# Tuning a minibinder against a proteasome beta subunit

The target was a eukaryotic proteasome subunit beta, a component of the cell's protein-degrading machinery.

Target sequence: MSVFTINGSAVLAMKGNDCVSIASDLRFGINRHTVMTDFPKTFEMGPGLFVGLAGLATDIQTVQQKLNFRMKMFELREGRKMRPNTFSTMLSHLLYERRFGPFFVNPIVAGYDYVENKPFISSMDLIGAITIPEDFVAAGTSEDSLMGMCEALWFENMNPEELFEATSQAIMNSFDRDSLAGWGAEVHIIEKHQVTTRRIKTRMD

Starting binder, 68 residues: GFLKVDIELEKDENGNPMLIVYIKDDDKKIIEIEIIKHYDDDGNLKKIVVIIYVFDGKEFKETHRFEV

Modelled complex:
């Protein structure tokens, strides 16, 4: 049994034209038993800046709380919004410090860079090795099925509605392949000056 | 359904990080699930332990345990 399969997770981000999405499933479970269906794995860290955390639920909560503290300290010291690439580097360092007893999480960062005026996504393994894709990235027990759906659904320059449709279809269809994730999804569409959050209810299955 | 679930991040008696999940019926805790990261004396991760307790009317009793 793998530590990553105790709880299960699906986390996904896609880039669009002047917008970016990040989404997660809502399942909290222990092995094959679902305990609750109101457990989102995406967290707003600052205006237009989100992190998704796939992995062991204990570490999702630990890392999320550590990041909240770091963001509060940054805002007090700097008096400005943290840019997505800076956030990714900070998170990478936080994970790497624990490389010999790691947090069992695979983060995805999604945000709008207000200096570059463009969307940003990144992903990391559990010790902080960063990848910055041009298009989309997924994590969790559903990663392979999510990536497969994204290859079929993603196209360049999606507007916010198209991005929501593509992201929603990708995450909802991936649940048919992964019994350890699902039970709905929460999707954030991040634009320069607004974030739109929607929840998608699964069928009774 | 109609049951409520609360999730809290705490530490066990040895300081190990622990996620506690309570299942409640009418604000009364009836099931407690714990997911604990156990570290050895050198600070290395030793194992992940999952424990389930069920209230039997008098006290909470451990009904399930497994390790990874």
């Amino acid at each position: 049994m793998s530590v990553f399969t105790i709880n299960g997770s699906a986390v996904l981000a896609m880039k669009g034209n002047d917008c970016v999405s990040i989404a997660s499933d809502l399942r909290f479970g222990i092995n094959r038993h679902t305990v609750m269906t109101d457990f989102p794995k995406t967290f707003e860290m600052g205006p237009g800046l989100f992190v998704g955390l796939a992995g062991l639920a204990t570490d999702i909560q630990t890392v999320q709380q550590k990041l909240n503290f770091r963001m509060k300290m940054f805002e007090l010291r700097e008096g400005r919004k943290m840019r997505p690439n800076t956030f990714s580097t900070m998170l990478s360092h936080l994970l790497y410090e624990r490389r010999f007893g790691p947090f069992f999480v695979n983060p995805i960062v999604a945000g709008y860079d207000y200096v570059e005026n463009k969307p940003f996504i990144s992903s990391m393994d559990l010790i902080g090795a960063i990848t910055i894709p041009e298009d989309f990235v997924a994590a969790g027990t559903s990663e392979d099925s999510l990536m497969g759906m994204c290859e079929a659904l993603w196209f360049e320059n999606m507007n916010p509605e198209e991005l929501f449709e593509a992201t929603s279809q990708a995450i909802m269809n991936s649940f048919d392949r992964d019994s350890l994730a699902g039970w709905g999804a929460e999707v954030h569409i991040i634009e320069k000056h607004q974030v739109t959050t929607r929840r998608i209810k699964t069928r009774m299955d | 359904g109609f049951l409520k679930v609360d999730i809290e991040l705490e530490k066990d008696e040895n300081g190990n990080p622990m996620l506690i999940v309570y299942i409640k019926d009418d604000d009364k805790k009836i099931i407690e699930i714990e997911i604990i990261k156990h570290y050895d004396d050198d600070g290395n991760l030793k194992k992940i332990v999952v424990i389930i307790y069920v209230f039997d009317g008098k006290e909470f009793k451990e009904t399930h345990r497994f390790e990874v």

Structures and effects on binding all came from computation, and none was measured.

The binder met the target mainly through five strands. Its V5, I7, V21, I23 and I33 covered a hydrophobic patch formed by target F28, I30, V35, M36 and F39. Binder L9, L19, I35 and K37 lay along the target's L56–T62 stretch, binder L45 met target F104, and binder I48, F66 and V68 gathered near the target's N-terminus.

Each mutant was built from and compared with the best design so far, called the current lead. Replacements always refer to the binder.

## 1. M18S

M18, on strand 2, only grazed target T58. With serine there, the mutant ranked far worse and could not be placed reliably on the target. So faint a contact hardly explains that; methionine may have supported the binder's own fold.

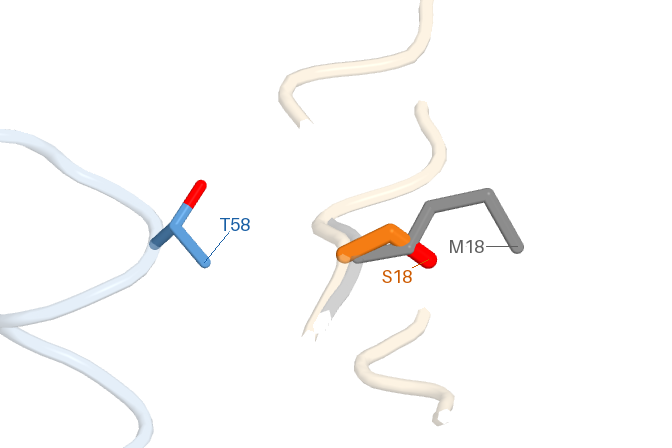
M18S near target T58, with the old side chain gray, the new one orange and the target blue. Dashes in these pictures mark polar contacts in a single prediction; the text counts only contacts that most of the models share.

## 2. I7D, L9F, K37L

I7 touched target M36 and F39, and L9 touched target Q61 and T62. K37 lay against target L56 and F104, formed a salt bridge with D59 and hydrogen-bonded to the P102 backbone.

The combination was predicted to be very harmful, leaving no dependable model of the complex. Burying aspartate in a hydrophobic patch is a plausible cause, though it was not tested alone.

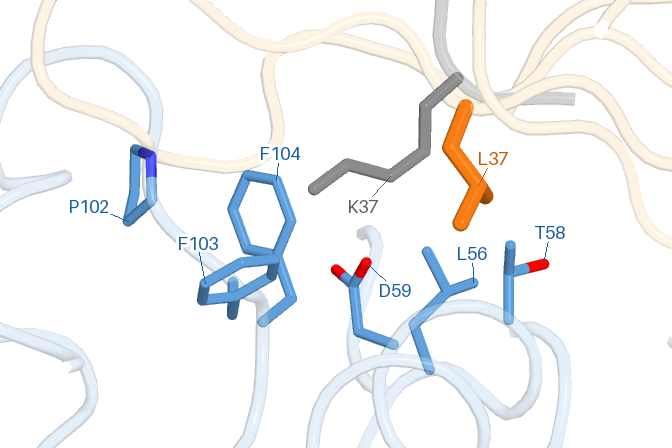
K37L overlaid on the earlier pose, near target L56, D59, P102 and F104.

## 3. L9F, I35L, L45A

L9 rested on target Q61 and T62, and loop residue L45 on target F104. I35 touched target F28 and I30 and hydrogen-bonded through the backbone to T58.

Predicted affinity decreased. F9 additionally reached target Q65 and A45 reached G101, but L35 shifted to target L56 and T58, giving up F28, I30 and the hydrogen bond. Those losses may have outweighed the gains.

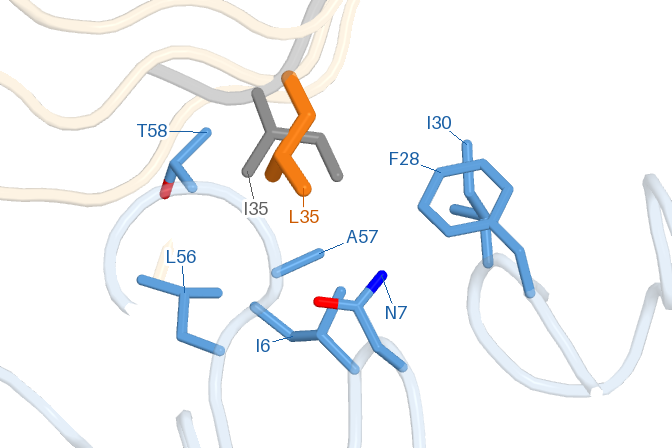
I35L among target F28, I30, L56 and T58.

## 4. I7F, L9M, L45F

I7 sat against target M36 and F39, L9 against Q61 and T62, and L45 against F104. The modelled interaction got much stronger, and this mutant became the current lead.

F7 added target F28 to its contacts, while M9 kept only Q61. F45 retained target F104 and gained a backbone-to-backbone hydrogen bond with F100, and binder Y39 now met target G101. The rings probably suited these aromatic surfaces better, although no single replacement can take the credit.

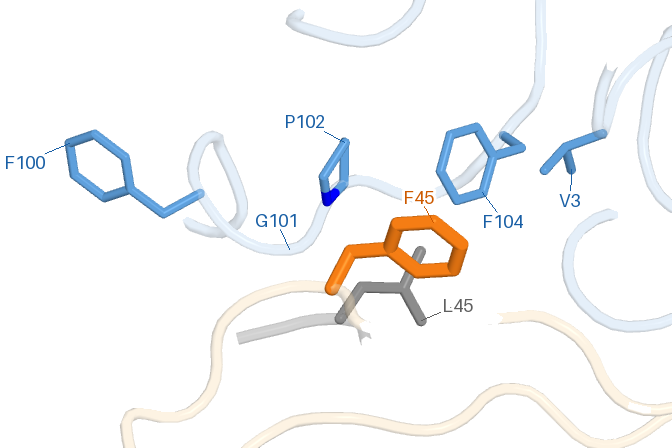
L45F beside target F100, G101 and F104.

## 5. F2L, K37V, I48V

F2 had no lasting contact with the target. K37 still touched target F104 and made its polar links to D59 and P102, while I48 lay against target V3, I6 and L56.

The mutant ranked better and took over as the current lead. L2 stayed off the interface, V48 kept the same partners, and V37 traded lysine's contacts for target T58. The salt bridge was therefore dispensable in this combination. Valine's preference for strands may have helped.

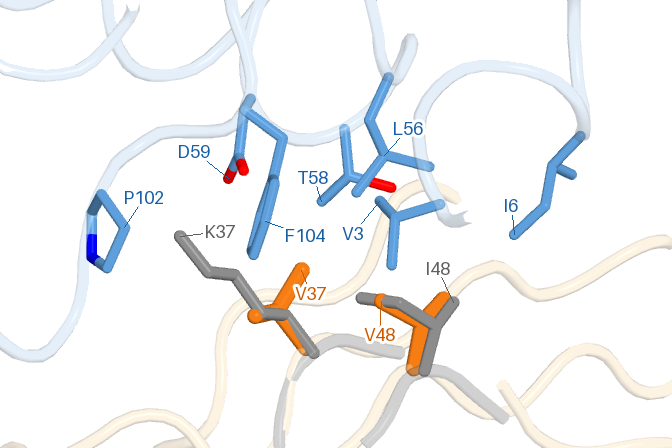
K37V and I48V near target V3, I6, L56, T58 and D59.

## 6. L19A

L19, on strand 2, covered target A57 and T58. Trimming it was predicted to diminish binding. A19 reached only T58, and although binder F7 picked up A57, this apparently did not make up for the lost hydrophobic bulk.

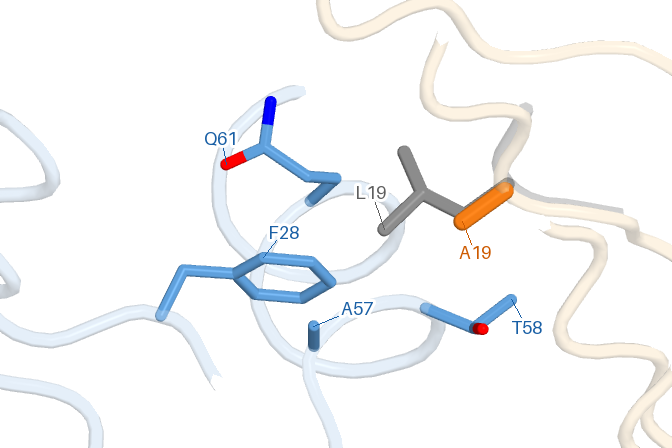
L19A next to target A57 and T58.

## 7. M9Q, L19Q, V21I

M9 contacted target Q61, L19 contacted A57 and T58, and V21 contacted F28. Predicted affinity fell sharply, and the binder's placement became uncertain. Polar glutamines may have been poor substitutes for nonpolar side chains, though the larger I21 could also have contributed.

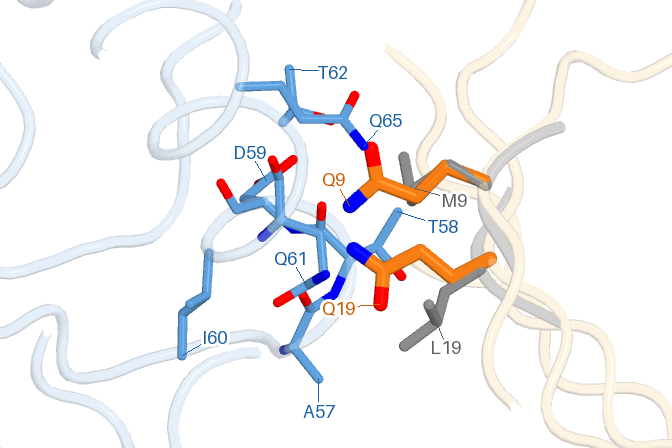
L19Q and M9Q overlaid on the earlier pose, near target A57, T58 and Q61.

## 8. L19V, I33L, V50A

L19 lay on target A57 and T58, I33 on target I30 and V35, and V50 on target I6 and I30. This mutant ranked far worse, with no trustworthy bound arrangement. All the new residues were nonpolar, so size and shape probably mattered: two side chains shrank and the other changed its branching.

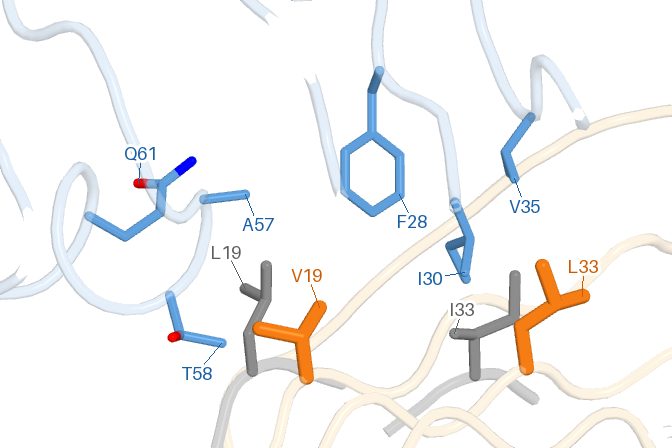
L19V and I33L with target I30, V35, A57 and T58.

## 9. Y39L, N44M, F45L

Y39 touched target G101, and N44 brushed F100 and G101. F45 held target F104 and the backbone bond to F100. The set was predicted to diminish binding greatly, and no convincing complex emerged. Removing both rings may have loosened the hold on this target loop.

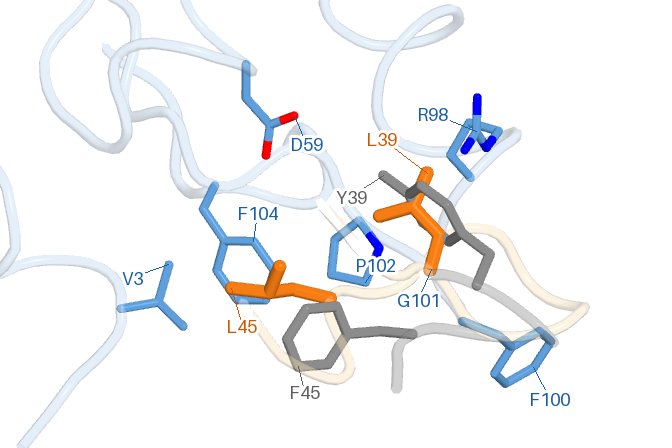
F45L and Y39L overlaid on the earlier pose, near target F100, G101 and F104.

## 10. I35L, F45L, F66Y

I35 engaged target F28, I30 and T58, and F45 engaged F100 and F104. F66 lay against target M1, I30 and N31.

The modelled interaction got much weaker. L35 kept I30 and the T58 bond but again lost F28, L45 lost the F100 bond, and Y66 no longer held the target. Erosion at separate sites probably added up.

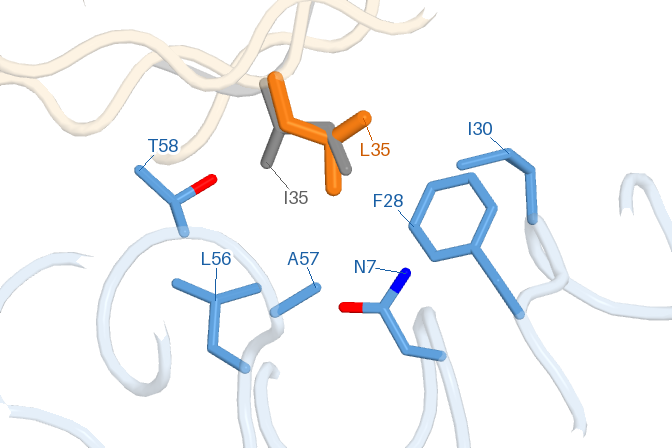
I35L beside target F28, I30 and T58.

## 11. I33Y, Y39F, V68R

I33 met target I30 and V35, and Y39 met G101. The terminal V68 nestled against target M1, S2, V3 and I6. These replacements were predicted to be very harmful, and the binding position was unresolved. Arginine's charge may have clashed with that largely nonpolar corner, or tyrosine may have crowded position 33.

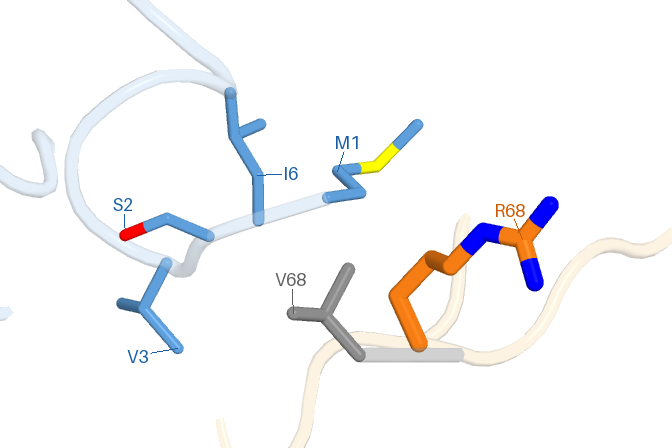
V68R overlaid on the earlier pose, near target M1, S2, V3 and I6.

## 12. Y22E

Y22, on strand 2, made no persistent contact with the target. Glutamate was predicted to boost binding, and the mutant became the current lead. E22 did not engage the target either, so contacts offer no explanation. An effect on the binder's own surface or fold is possible.

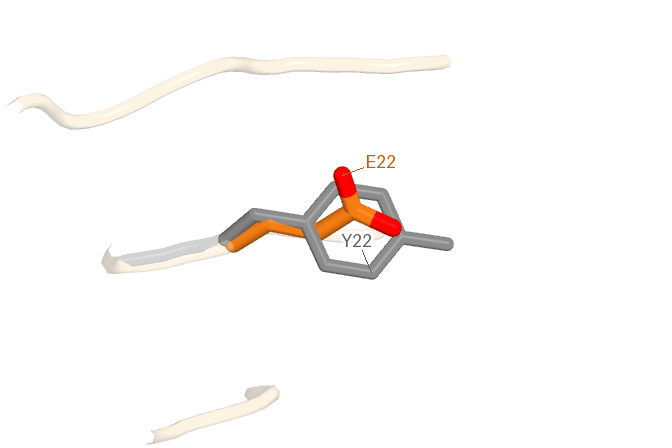
Y22E, with no target residue close enough to draw.

## 13. L19I, V21F, F66Y

L19 touched target A57 and T58, V21 touched F28, and F66 touched I30 and N31. Predicted affinity decreased.

I19 kept its partners, while Y66 merely skimmed its own. F21 spread across target F28, M36 and F39, and binder F7 lost F28 and met Q61. The two rings may have competed for one patch.

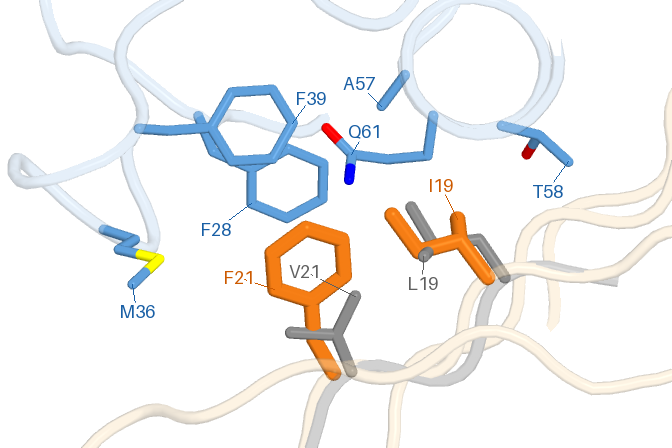
L19I and V21F with target F28, M36, F39, A57 and T58.

## 14. F7Y, I23V, I33Q

F7 covered target F28, M36 and F39, I23 touched V35, and I33 touched I30 and V35. The mutant ranked far worse and had no reliable placement. Each replacement made the face over this patch smaller or more polar, which probably suited it poorly.

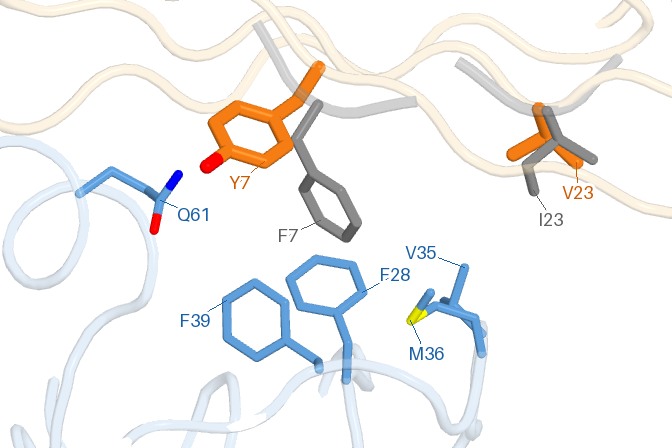
F7Y and I23V overlaid on the earlier pose, near target F28, V35, M36 and F39.

## 15. V5N, F7Y, F45Y

V5 rested on target M36, F7 on F28, M36 and F39, and F45 on F104, with its backbone bonded to F100. The modelled interaction became much weaker.

N5 scarcely reached M36, and Y7 exchanged F28 for Q61. Y45 preserved its contacts, and binder M9 gained target T62 and Q65. Added polarity at positions 5 and 7 is the likelier cause.

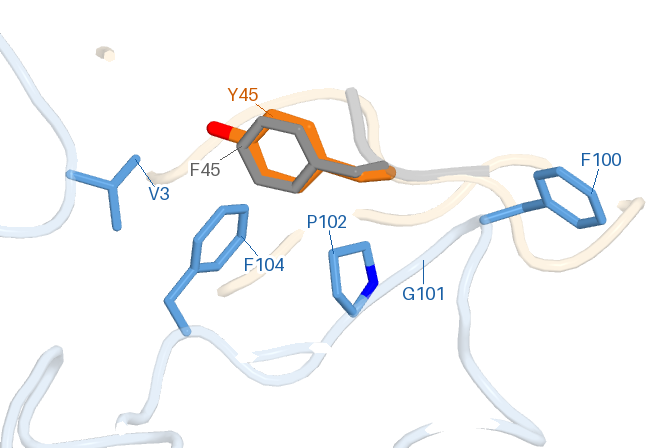
F45Y beside target F100 and F104.

## What this target wants from a binder

The best design was mutant 12, carrying F2L, I7F, L9M, Y22E, K37V, L45F and I48V. It ranked far better than the start, with a confidently predicted interface.

Final sequence: GLLKVDFEMEKDENGNPMLIVEIKDDDKKIIEIEIIVHYDDDGNFKKVVVIIYVFDGKEFKETHRFEV

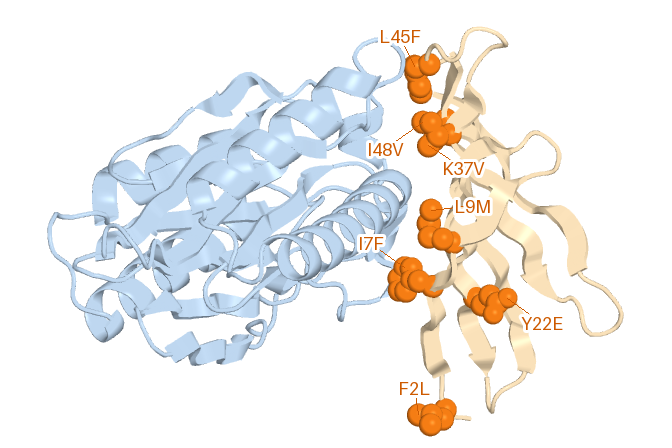
The final complex, with the target pale blue, the binder pale orange and the changed side chains as orange spheres.

The predictions favor a closely fitted, nonpolar face. Over the target patch spanning F28 to F39, they favor phenylalanine at binder position 7, surrounded by V5, V21, I23, I33 and I35. Along target A57–Q61, binder M9, V37 and a full-sized L19 fit well, without needing a salt bridge. Binder Y39 and F45 suit the target's F100–F104 loop, while binder V48, V50, F66 and V68 cover its N-terminus and I30.

The predictions argue against polar or charged groups on this face, a second ring at position 21, leucine at 35, tyrosine at 66 and shrinking L19. Most of these lessons came from combined replacements and remain tentative. Positions with little or no target contact also deserve care, since the models preferred methionine to serine at 18 and glutamate to tyrosine at 22.